Variants of a minibinder against a TusE/DsrC/DsvC family sulfur relay protein

The most distinctive residue of the site was an arginine on a target helix, which paired with an aspartate from each of the binder's two helices. Two more arginines, a hydrophobic patch running into a loop, and a helix bearing a glutamate and a tyrosine lay nearby. The target was a TusE/DsrC/DsvC family sulfur relay protein from Pseudomonadota, and the binder had 71 residues. All structures and outcomes described here were computed predictions, plausible but not verified by experiment.

Target sequence: MNIALITQPAAGDISDWFDADGFFAEPPLWERQVAVRIALEEGIPVLTPKHWEVIDHVRSHYFALGSLPVMRLICRATGLDRHKAHKLFSSGKILWRVAGLPNPGGEAAAYMN

Starting binder sequence: SKEEQKELDIKDLKNMLGLHKKDLRKLAAEIAEAKRSGSSEEEVIRLQEHYARKAKNYKDTQADLKQVEAQ

Backbone model:
């Protein structure tokens, strides 16, 4: 068993940092400990180095362009295929939430499932 | 299968092109409003640079779609 993740989940009650749709609403407060807390809620008990590669890519893409990168781009950037990427994050919504990105709006959210 | 992955890639790329086009229209409107409202030259340039980055991503996404469709 690989115990590569050393980041502890964020402590305390962070529910006020999320909007009514469950998206993170306090961008300056995001840190890796918050991602670990959201991941636990979504059924991802350990964020491996590959999870962090995907999260970092998605966050970088968002802050440059304001959108979620397509799965093909994520796979190309991280060396994953779609099957492996899906095992890490079972939906685009889960990935977006763990990455701590703000509510994408209804049209973009419809493409995340 | 390979064909299933290709179909998913095409669907994803087409959806993203639609979102990019909508974002570009919004940015174009923001630039026009900034000019109309007398915003600083620095603010207009900042918006234009943002538009240029999104436009490049749109073109790259179009090229990627053509590449996938040709497989």
């Amino acid at each position: 068993m690989n115990i590569a993740l050393i980041t502890q989940p964020a402590a305390g009650d962070i529910s006020d940092w999320f909007d009514a749709d469950g998206f993170f609403a306090e961008p300056p407060l995001w840190e890796r400990q918050v991602a670990v807390r959201i991941a636990l809620e979504e059924g991802i008990p350990v964020l491996t180095p590959k999870h962090w590669e995907v999260i970092d890519h998605v966050r970088s893409h968002y802050f440059a362009l304001g959108s979620l990168p397509v799965m093909r781009l994520i796979c190309r950037a991280t060396g994953l295929d779609r099957h492996k990427a899906h095992k890490l994050f079972s939906s685009g919504k889960i990935l977006w939430r763990v990455a701590g990105l703000p509510n994408p709006g209804g049209e973009a959210a419809a493409y995340m499932n | 299968s390979k064909e299933e992955q290709k179909e998913l890639d095409i669907k994803d790329l087409k959806n993203m092109l639609g979102l990019h086009k909508k974002d570009l229209r919004k940015l174009a409107a923001e630039i026009a409003e900034a000019k109309r409202s007398g915003s600083s030259e620095e603010e207009v340039i900042r918006l234009q640079e943002h538009y240029a980055r999104k436009a490049k991503n749109y073109k790259d996404t179009q090229a990627d779609l053509k590449q996938v469709e040709a497989q």

Each variant was made from the running best, initially the starting design. Target residues are always labelled as such, and all others belong to the binder.

The first variant combined p.Asp9Phe and p.Asp12Tyr on helix 1. Asp9 had formed salt bridges with target Arg72 and Arg82, while Asp12 had paired with target Arg82 and rested against target Val70. The variant was predicted to be a weaker binder than the starting design. It could not be placed reliably on the target, probably because neutral rings could not replace carboxylates facing arginines.

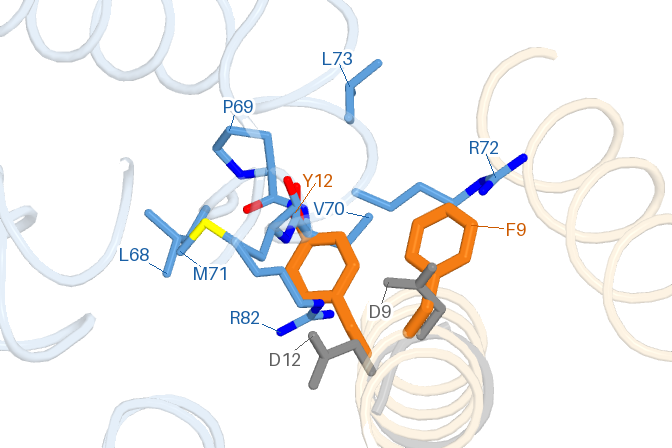
Mutations p.Asp9Phe and p.Asp12Tyr are overlaid on the earlier pose near target Val70, Arg72 and Arg82, with old side chains gray, new ones orange and target residues blue. Only one of the repeated predictions is pictured each time, with dashes for its possible hydrogen bonds; the text goes by what most predictions agree on, which may be fewer bonds.

Mutations p.Asn15Leu and p.Asn57Ala replaced asparagines lying against target Tyr111 and Leu65, respectively. The predicted change in binding was an increase, and both were carried forward. Each new residue kept its partner, suggesting that these largely nonpolar surfaces preferred hydrocarbon to an amide, which is costly to strip of water. Elsewhere, Asp12 gained a hydrogen bond to the backbone of target Arg72, and Leu13 and Met16 met target Arg72 and Leu73, respectively, although Leu19 and Val68 lost some packing.

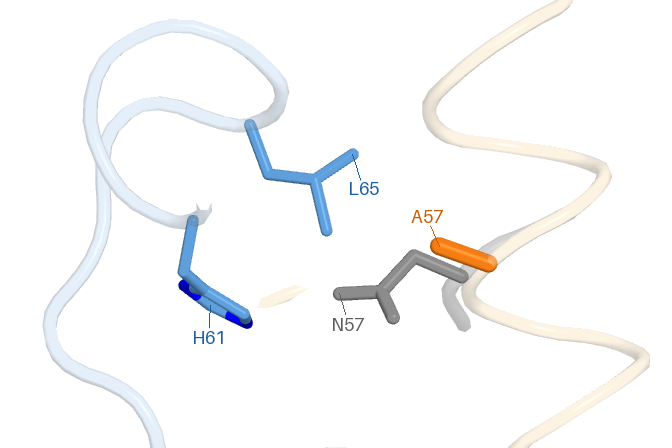
Mutation p.Asn57Ala is shown with target His61 and Leu65.

Mutations p.Leu13Tyr and p.Lys22Glu altered the leucine against target Arg72 and a lysine paired with target Glu107. If tested, this variant would be expected to fall far behind the running best. No dependable binding arrangement emerged. Repulsion between the glutamates or crowding by the tyrosine could have been responsible.

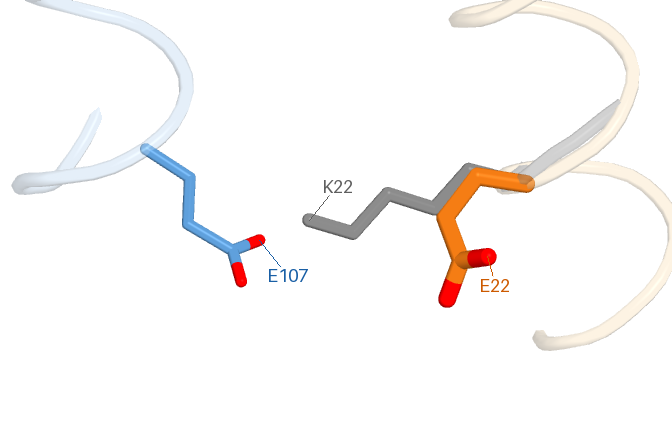
Mutation p.Lys22Glu is overlaid on the earlier pose beside target Glu107.

In the variant with p.Gln5Glu and p.Asp23Trp, the original glutamine had hydrogen-bonded to target Arg82, whereas the aspartate had lacked a regular partner. The pair was predicted to reduce affinity. Glu5 formed a salt bridge with target Arg82, and Trp23 only grazed target Ser67. These contacts did not explain the decline.

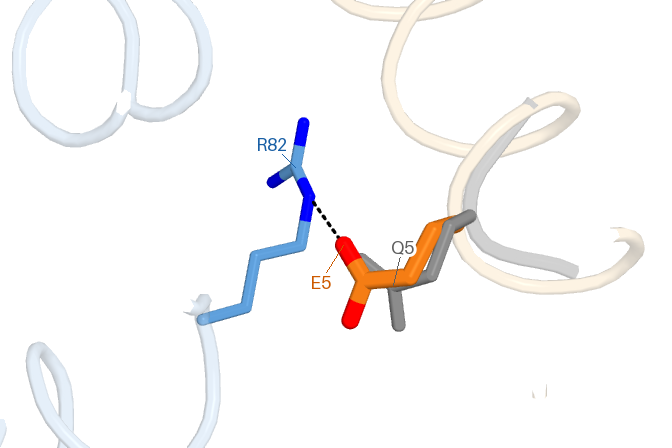
Mutation p.Gln5Glu is shown with target Arg82.

Mutations p.Leu8Tyr and p.Asp64Thr replaced a leucine against target Arg82 and the helix 2 aspartate that bridged target Arg72 and Arg76. The variant was modelled as a much weaker binder, and its position on the target was uncertain. Removing the charge between two arginines was a plausible cause, though the tyrosine may have contributed.

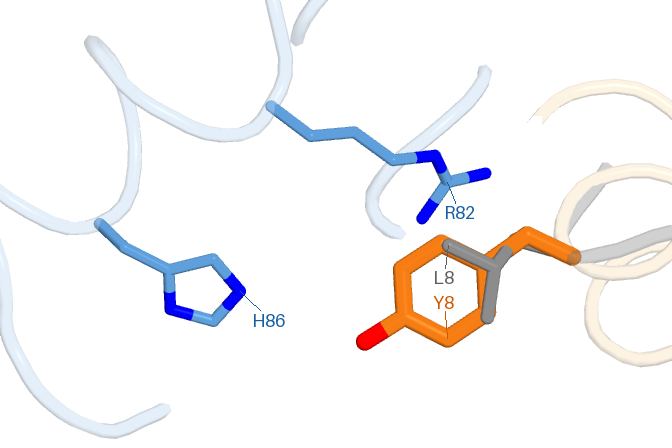
Mutation p.Leu8Tyr is overlaid on the earlier pose near target Arg82 and His86.

Mutation p.Asp23Asn neutralized a helix 1 residue with no consistent target contact. The computed effect on binding was a decrease. Asn23 brushed target Leu65, and Lys54 gained packing against the same residue, neither of which accounted for the result. Both variants that removed Asp23 fared worse, so its charge may have helped indirectly.

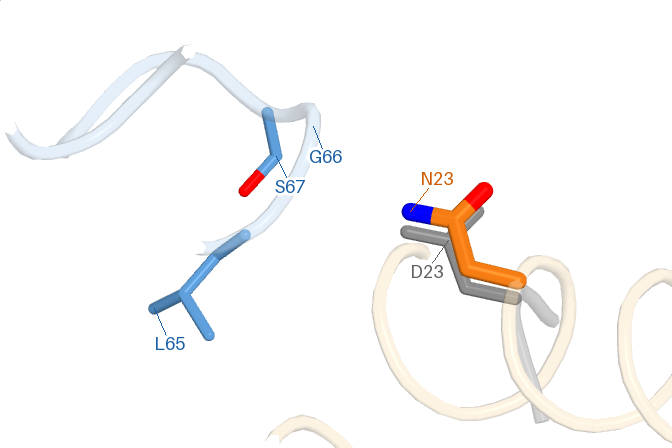
Mutation p.Asp23Asn is shown with target Leu65, Gly66 and Ser67.

Mutation p.Lys54Val replaced a helix 2 lysine that had hydrogen-bonded to the backbone of target Leu65. The variant was expected to come out far ahead, and it became the running best. Val54 itself made only marginal contact with target Leu65, but His50 now bonded to that backbone, Leu15 reached target Val70, and Met16 reached target Pro69. Exchanging a long, charged side chain for a compact one apparently let both helices settle more favorably.

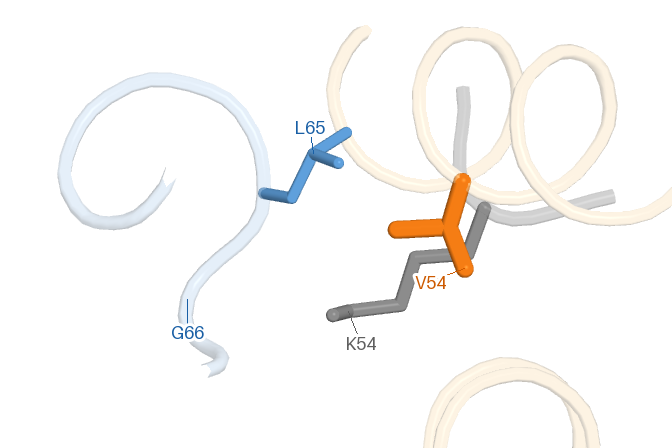
Mutation p.Lys54Val is shown with target Leu65 and Gly66.

Mutations p.Gln5Tyr and p.Lys22Met changed residues that had made a hydrogen bond to target Arg82 and a salt bridge to target Glu107, respectively. Together they were predicted to reduce affinity sharply. Both new side chains lay against the same partners without the polar interactions, suggesting that packing alone served these charged residues poorly.

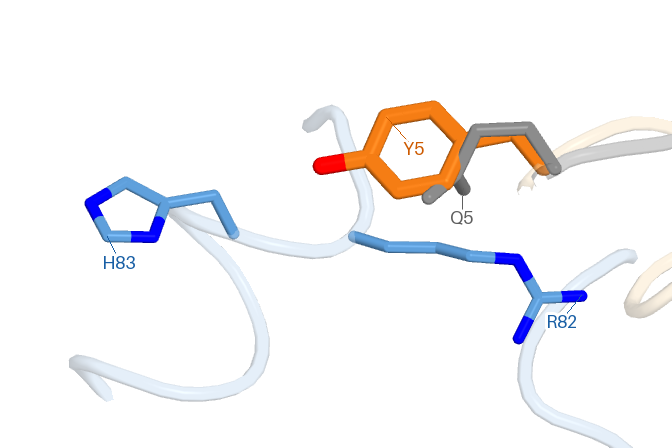
Mutation p.Gln5Tyr is shown with target Arg82 and His83.

Mutations p.Gln5Asp and p.Leu8Ile changed two neighbors of target Arg82, one hydrogen-bonded to it and one resting against it. This variant was predicted to be a far weaker binder. Ile8 kept its contact, but Asp5 scarcely reached the arginine. Asp12 also lost its packing and backbone bond with target Arg72, and Leu15 lost target Val70. The shorter residue at 5 or the β-branched one at 8 may have shifted helix 1.

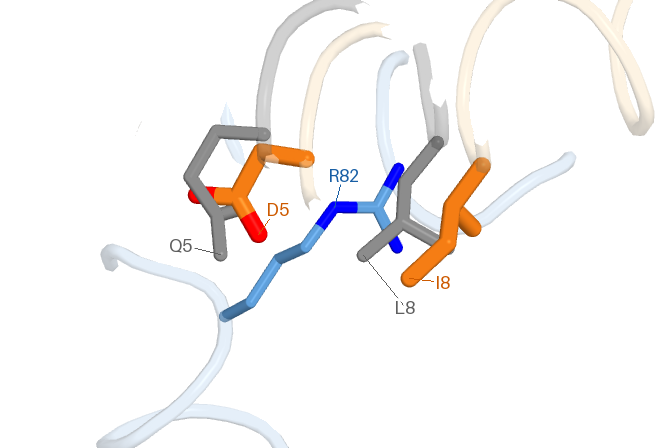
Mutations p.Gln5Asp and p.Leu8Ile are shown with target Arg82.

On helix 2, p.Ala57Phe and p.Asp64Glu enlarged the alanine against target Leu65 and the aspartate between target Arg72 and Arg76. The modelled change in binding was a decrease. Phe57 contacted target His61, Leu65 and Leu73, Glu64 kept both salt bridges, and His20 gained a hydrogen bond to target Ser67. However, His50 lost its bond to the target backbone, so the added bulk may have displaced the helix.

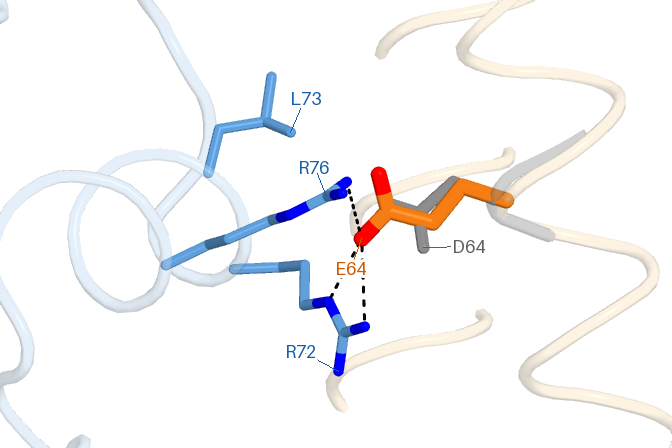
Mutation p.Asp64Glu is shown with target Arg72, Leu73 and Arg76.

Mutations p.Met16Glu and p.Gln67Glu replaced a methionine nestled against target Pro69, Val70 and Leu73 and a glutamine without a lasting contact. In a test, the variant would be expected to trail the running best by a wide margin. Glu16 kept target Val70 and Leu73 but lost the proline, and Glu67 remained unengaged. Placing a charge against the hydrophobic patch was the likelier cost.

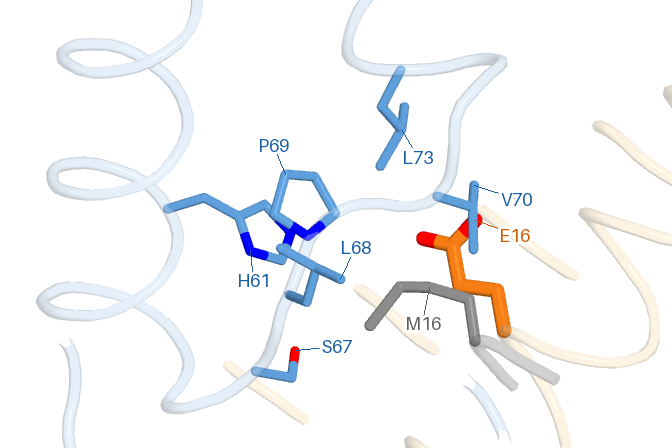
Mutation p.Met16Glu is shown with target Leu68, Pro69, Val70 and Leu73.

Mutation p.Thr61Val altered a helix 2 threonine that had no persistent partner on the target. It was predicted to leave affinity about the same and was not retained. Val61 reached target Leu73 and Asp64 gained packing with target Arg76, but these additions seemed to count for little.

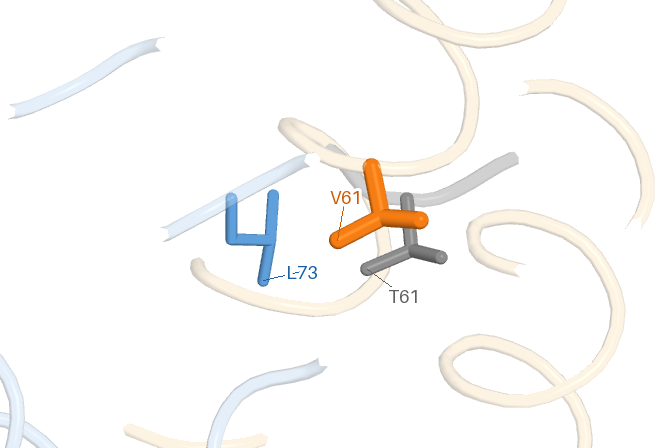
Mutation p.Thr61Val is shown with target Leu73.

Mutation p.Leu8Trp enlarged the residue lying against target Arg82. The variant was computed to be a weaker binder than the running best. Trp8 kept that contact, and Lys22 gained packing with target Glu107. The contacts offered no clear explanation, though the indole may have been too bulky here.

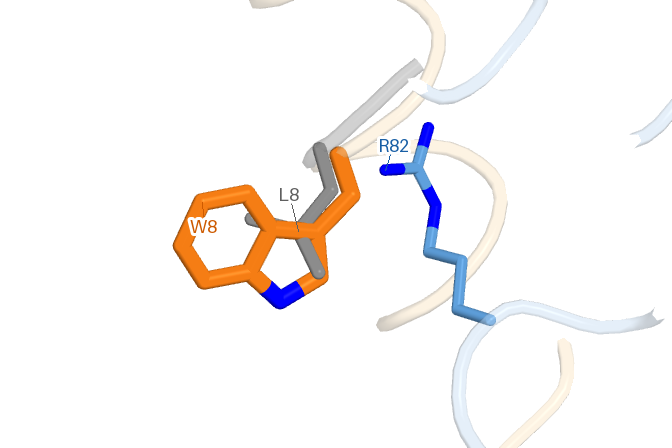
Mutation p.Leu8Trp is shown with target Arg82.

Mutation p.Leu13Arg replaced the leucine alongside target Arg72. The predicted effect was a large decrease in binding, and no reliable complex was obtained. The new positive charge probably repelled the target arginine or competed for the binder's nearby aspartates.

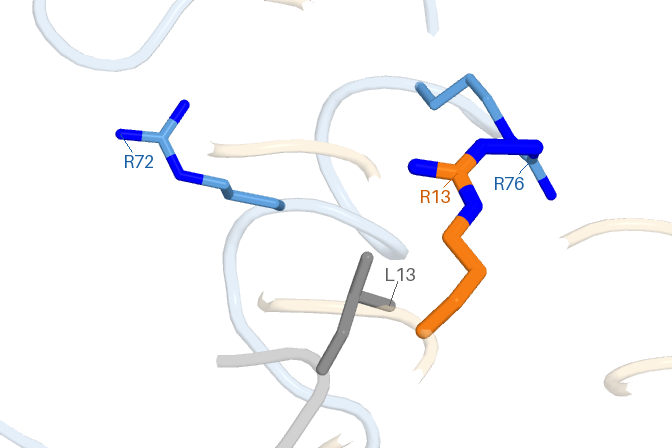
Mutation p.Leu13Arg is shown with target Arg72 and Arg76.

Mutations p.His50Phe and p.Asp64Glu changed the histidine bonded to the backbone of target Leu65 and the aspartate paired with target Arg72 and Arg76. The variant was expected to finish far behind the running best, and its placement was unresolved. Phenylalanine cannot make the histidine's hydrogen bond, a plausible cost, but Glu64 had also appeared in an earlier unfavorable pair and could have shared the blame.

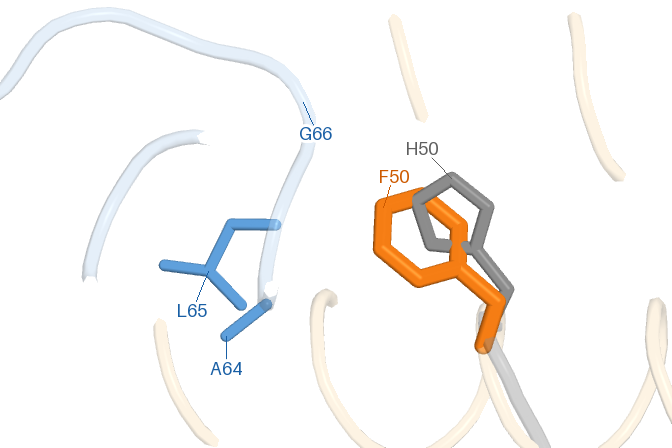
Mutation p.His50Phe is overlaid on the earlier pose near target Ala64, Leu65 and Gly66.

Mutations p.Asp9Glu and p.Leu13Gln altered two residues touching target Arg72, with Asp9 also forming salt bridges to it and to target Arg82. The pair was predicted to reduce affinity greatly, and no trustworthy binding geometry was found. Because charge was conserved, the length of the acid at 9 or the nonpolar surface at 13 probably mattered.

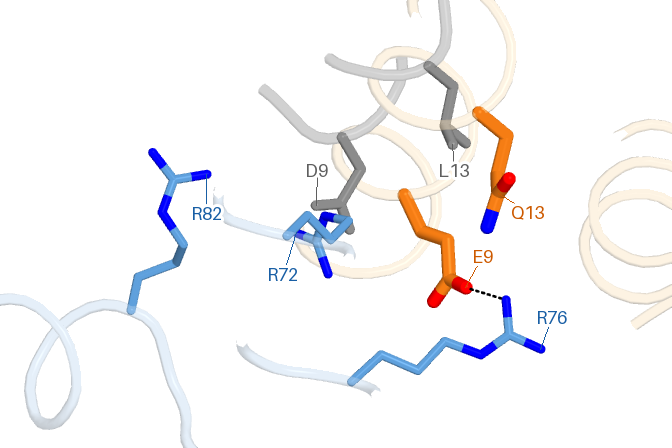
Mutations p.Asp9Glu and p.Leu13Gln are shown with target Arg72, Arg76 and Arg82.

Mutations p.Met16Gln and p.Gly18Arg replaced the methionine against target Pro69, Val70 and Leu73 and a glycine with no stable contact. The variant was predicted to be a stronger binder and became the running best. Gln16 stayed against target Val70 and Leu73 while hydrogen-bonding to the backbone of target Leu68 and Val70. Arg18 took over the salt bridge to target Glu107 from Lys22, and Leu19 met target Leu68. Unlike glutamate, glutamine is neutral and can donate hydrogen bonds, which probably suited this loop. Replacing glycine may also have steadied helix 1, and neither mutation could be credited alone.

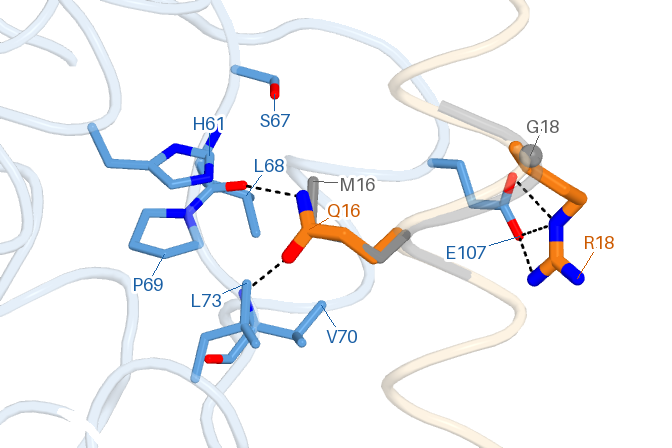
Mutations p.Met16Gln and p.Gly18Arg are shown with target Leu68, Pro69, Val70, Leu73 and Glu107.

Mutations p.Leu19Met and p.Asp64Ser changed the leucine against target Leu68 and the aspartate bridging target Arg72 and Arg76. The computed change in binding was a steep decrease. Met19 contacted target Tyr111 instead, and Ser64 only skimmed target Arg72. Asp9 lost its salt bridge to that arginine, and Asp12 lost hydrogen bonds to target Tyr111 and the backbone of target Met71. Loss of the acid at 64 may have loosened the wider polar network, though the methionine's part was not separable.

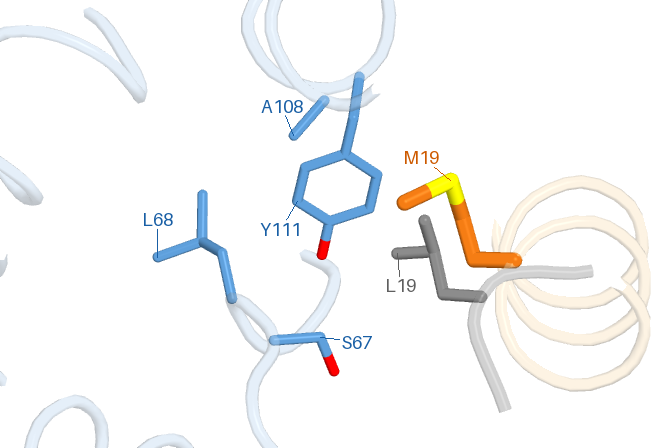
Mutation p.Leu19Met is shown with target Ser67, Leu68, Ala108 and Tyr111.

Mutations p.Leu8Phe and p.Val68Ile enlarged the leucine against target Arg82 and a valine in glancing contact with target Arg72. If tested, the variant would be expected to come out roughly level with the running best, and it was not retained. Phe8 stayed against target Arg82 and Ile68 engaged target Arg72 more fully, while Gln5 lost its hydrogen bond. Small gains and losses may have cancelled.

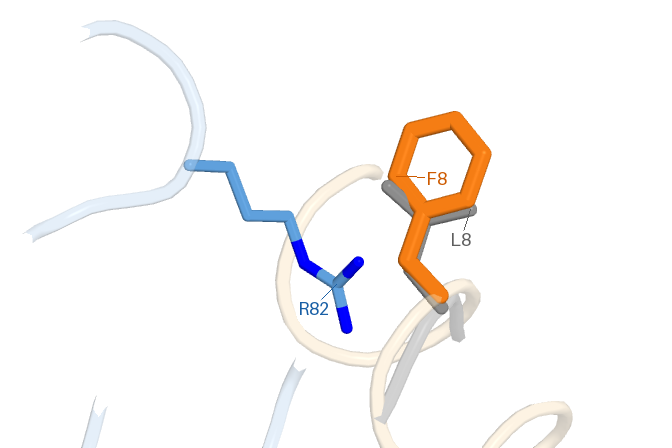
Mutation p.Leu8Phe is shown with target Arg82.

The best design overall carried p.Asn15Leu, p.Met16Gln, p.Gly18Arg, p.Lys54Val and p.Asn57Ala. It was predicted to bind far better than the starting design, and its interface was modelled with confidence.

Final binder sequence: SKEEQKELDIKDLKLQLRLHKKDLRKLAAEIAEAKRSGSSEEEVIRLQEHYARVAKAYKDTQADLKQVEAQ

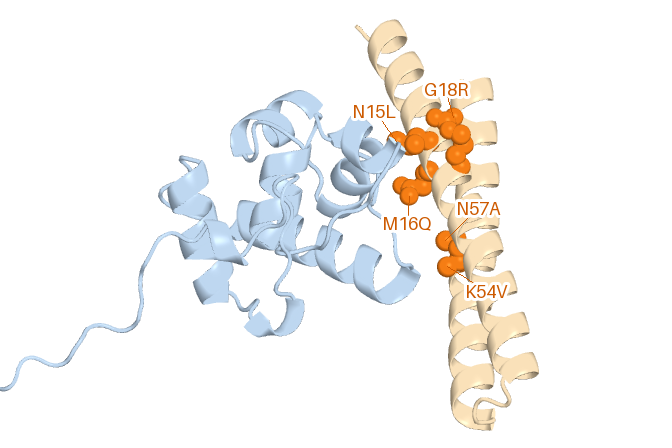
The final complex is shown with the target pale blue, the binder pale orange and the side chains that differ from the start as orange spheres.

The predictions favored aspartates at binder positions 9, 12 and 64 facing target Arg72, Arg76 and Arg82, with Asp12 also bonding to the target backbone and target Tyr111. Around these charges they favored glutamine at 5, leucine or possibly phenylalanine at 8, and leucine at 13. Along the target loop and the helix bearing target Glu107 and Tyr111, the preferred combination was leucines at 15 and 19, a neutral hydrogen-bonding glutamine at 16, and a positive residue at 18 or 22. Target Leu65 was best served by compact nonpolar residues at 54 and 57, with His50 bonding to its backbone.

The predictions disfavored a positive charge at 13, tryptophan at 8 and loss of Asp23. They also disfavored variants that removed or lengthened the interface aspartates, put an acid at 16, replaced Gln5 or His50, or left target Glu107 without a positive partner, although that evidence came from paired mutations. Extra bulk or packing alone did not reliably improve predicted binding.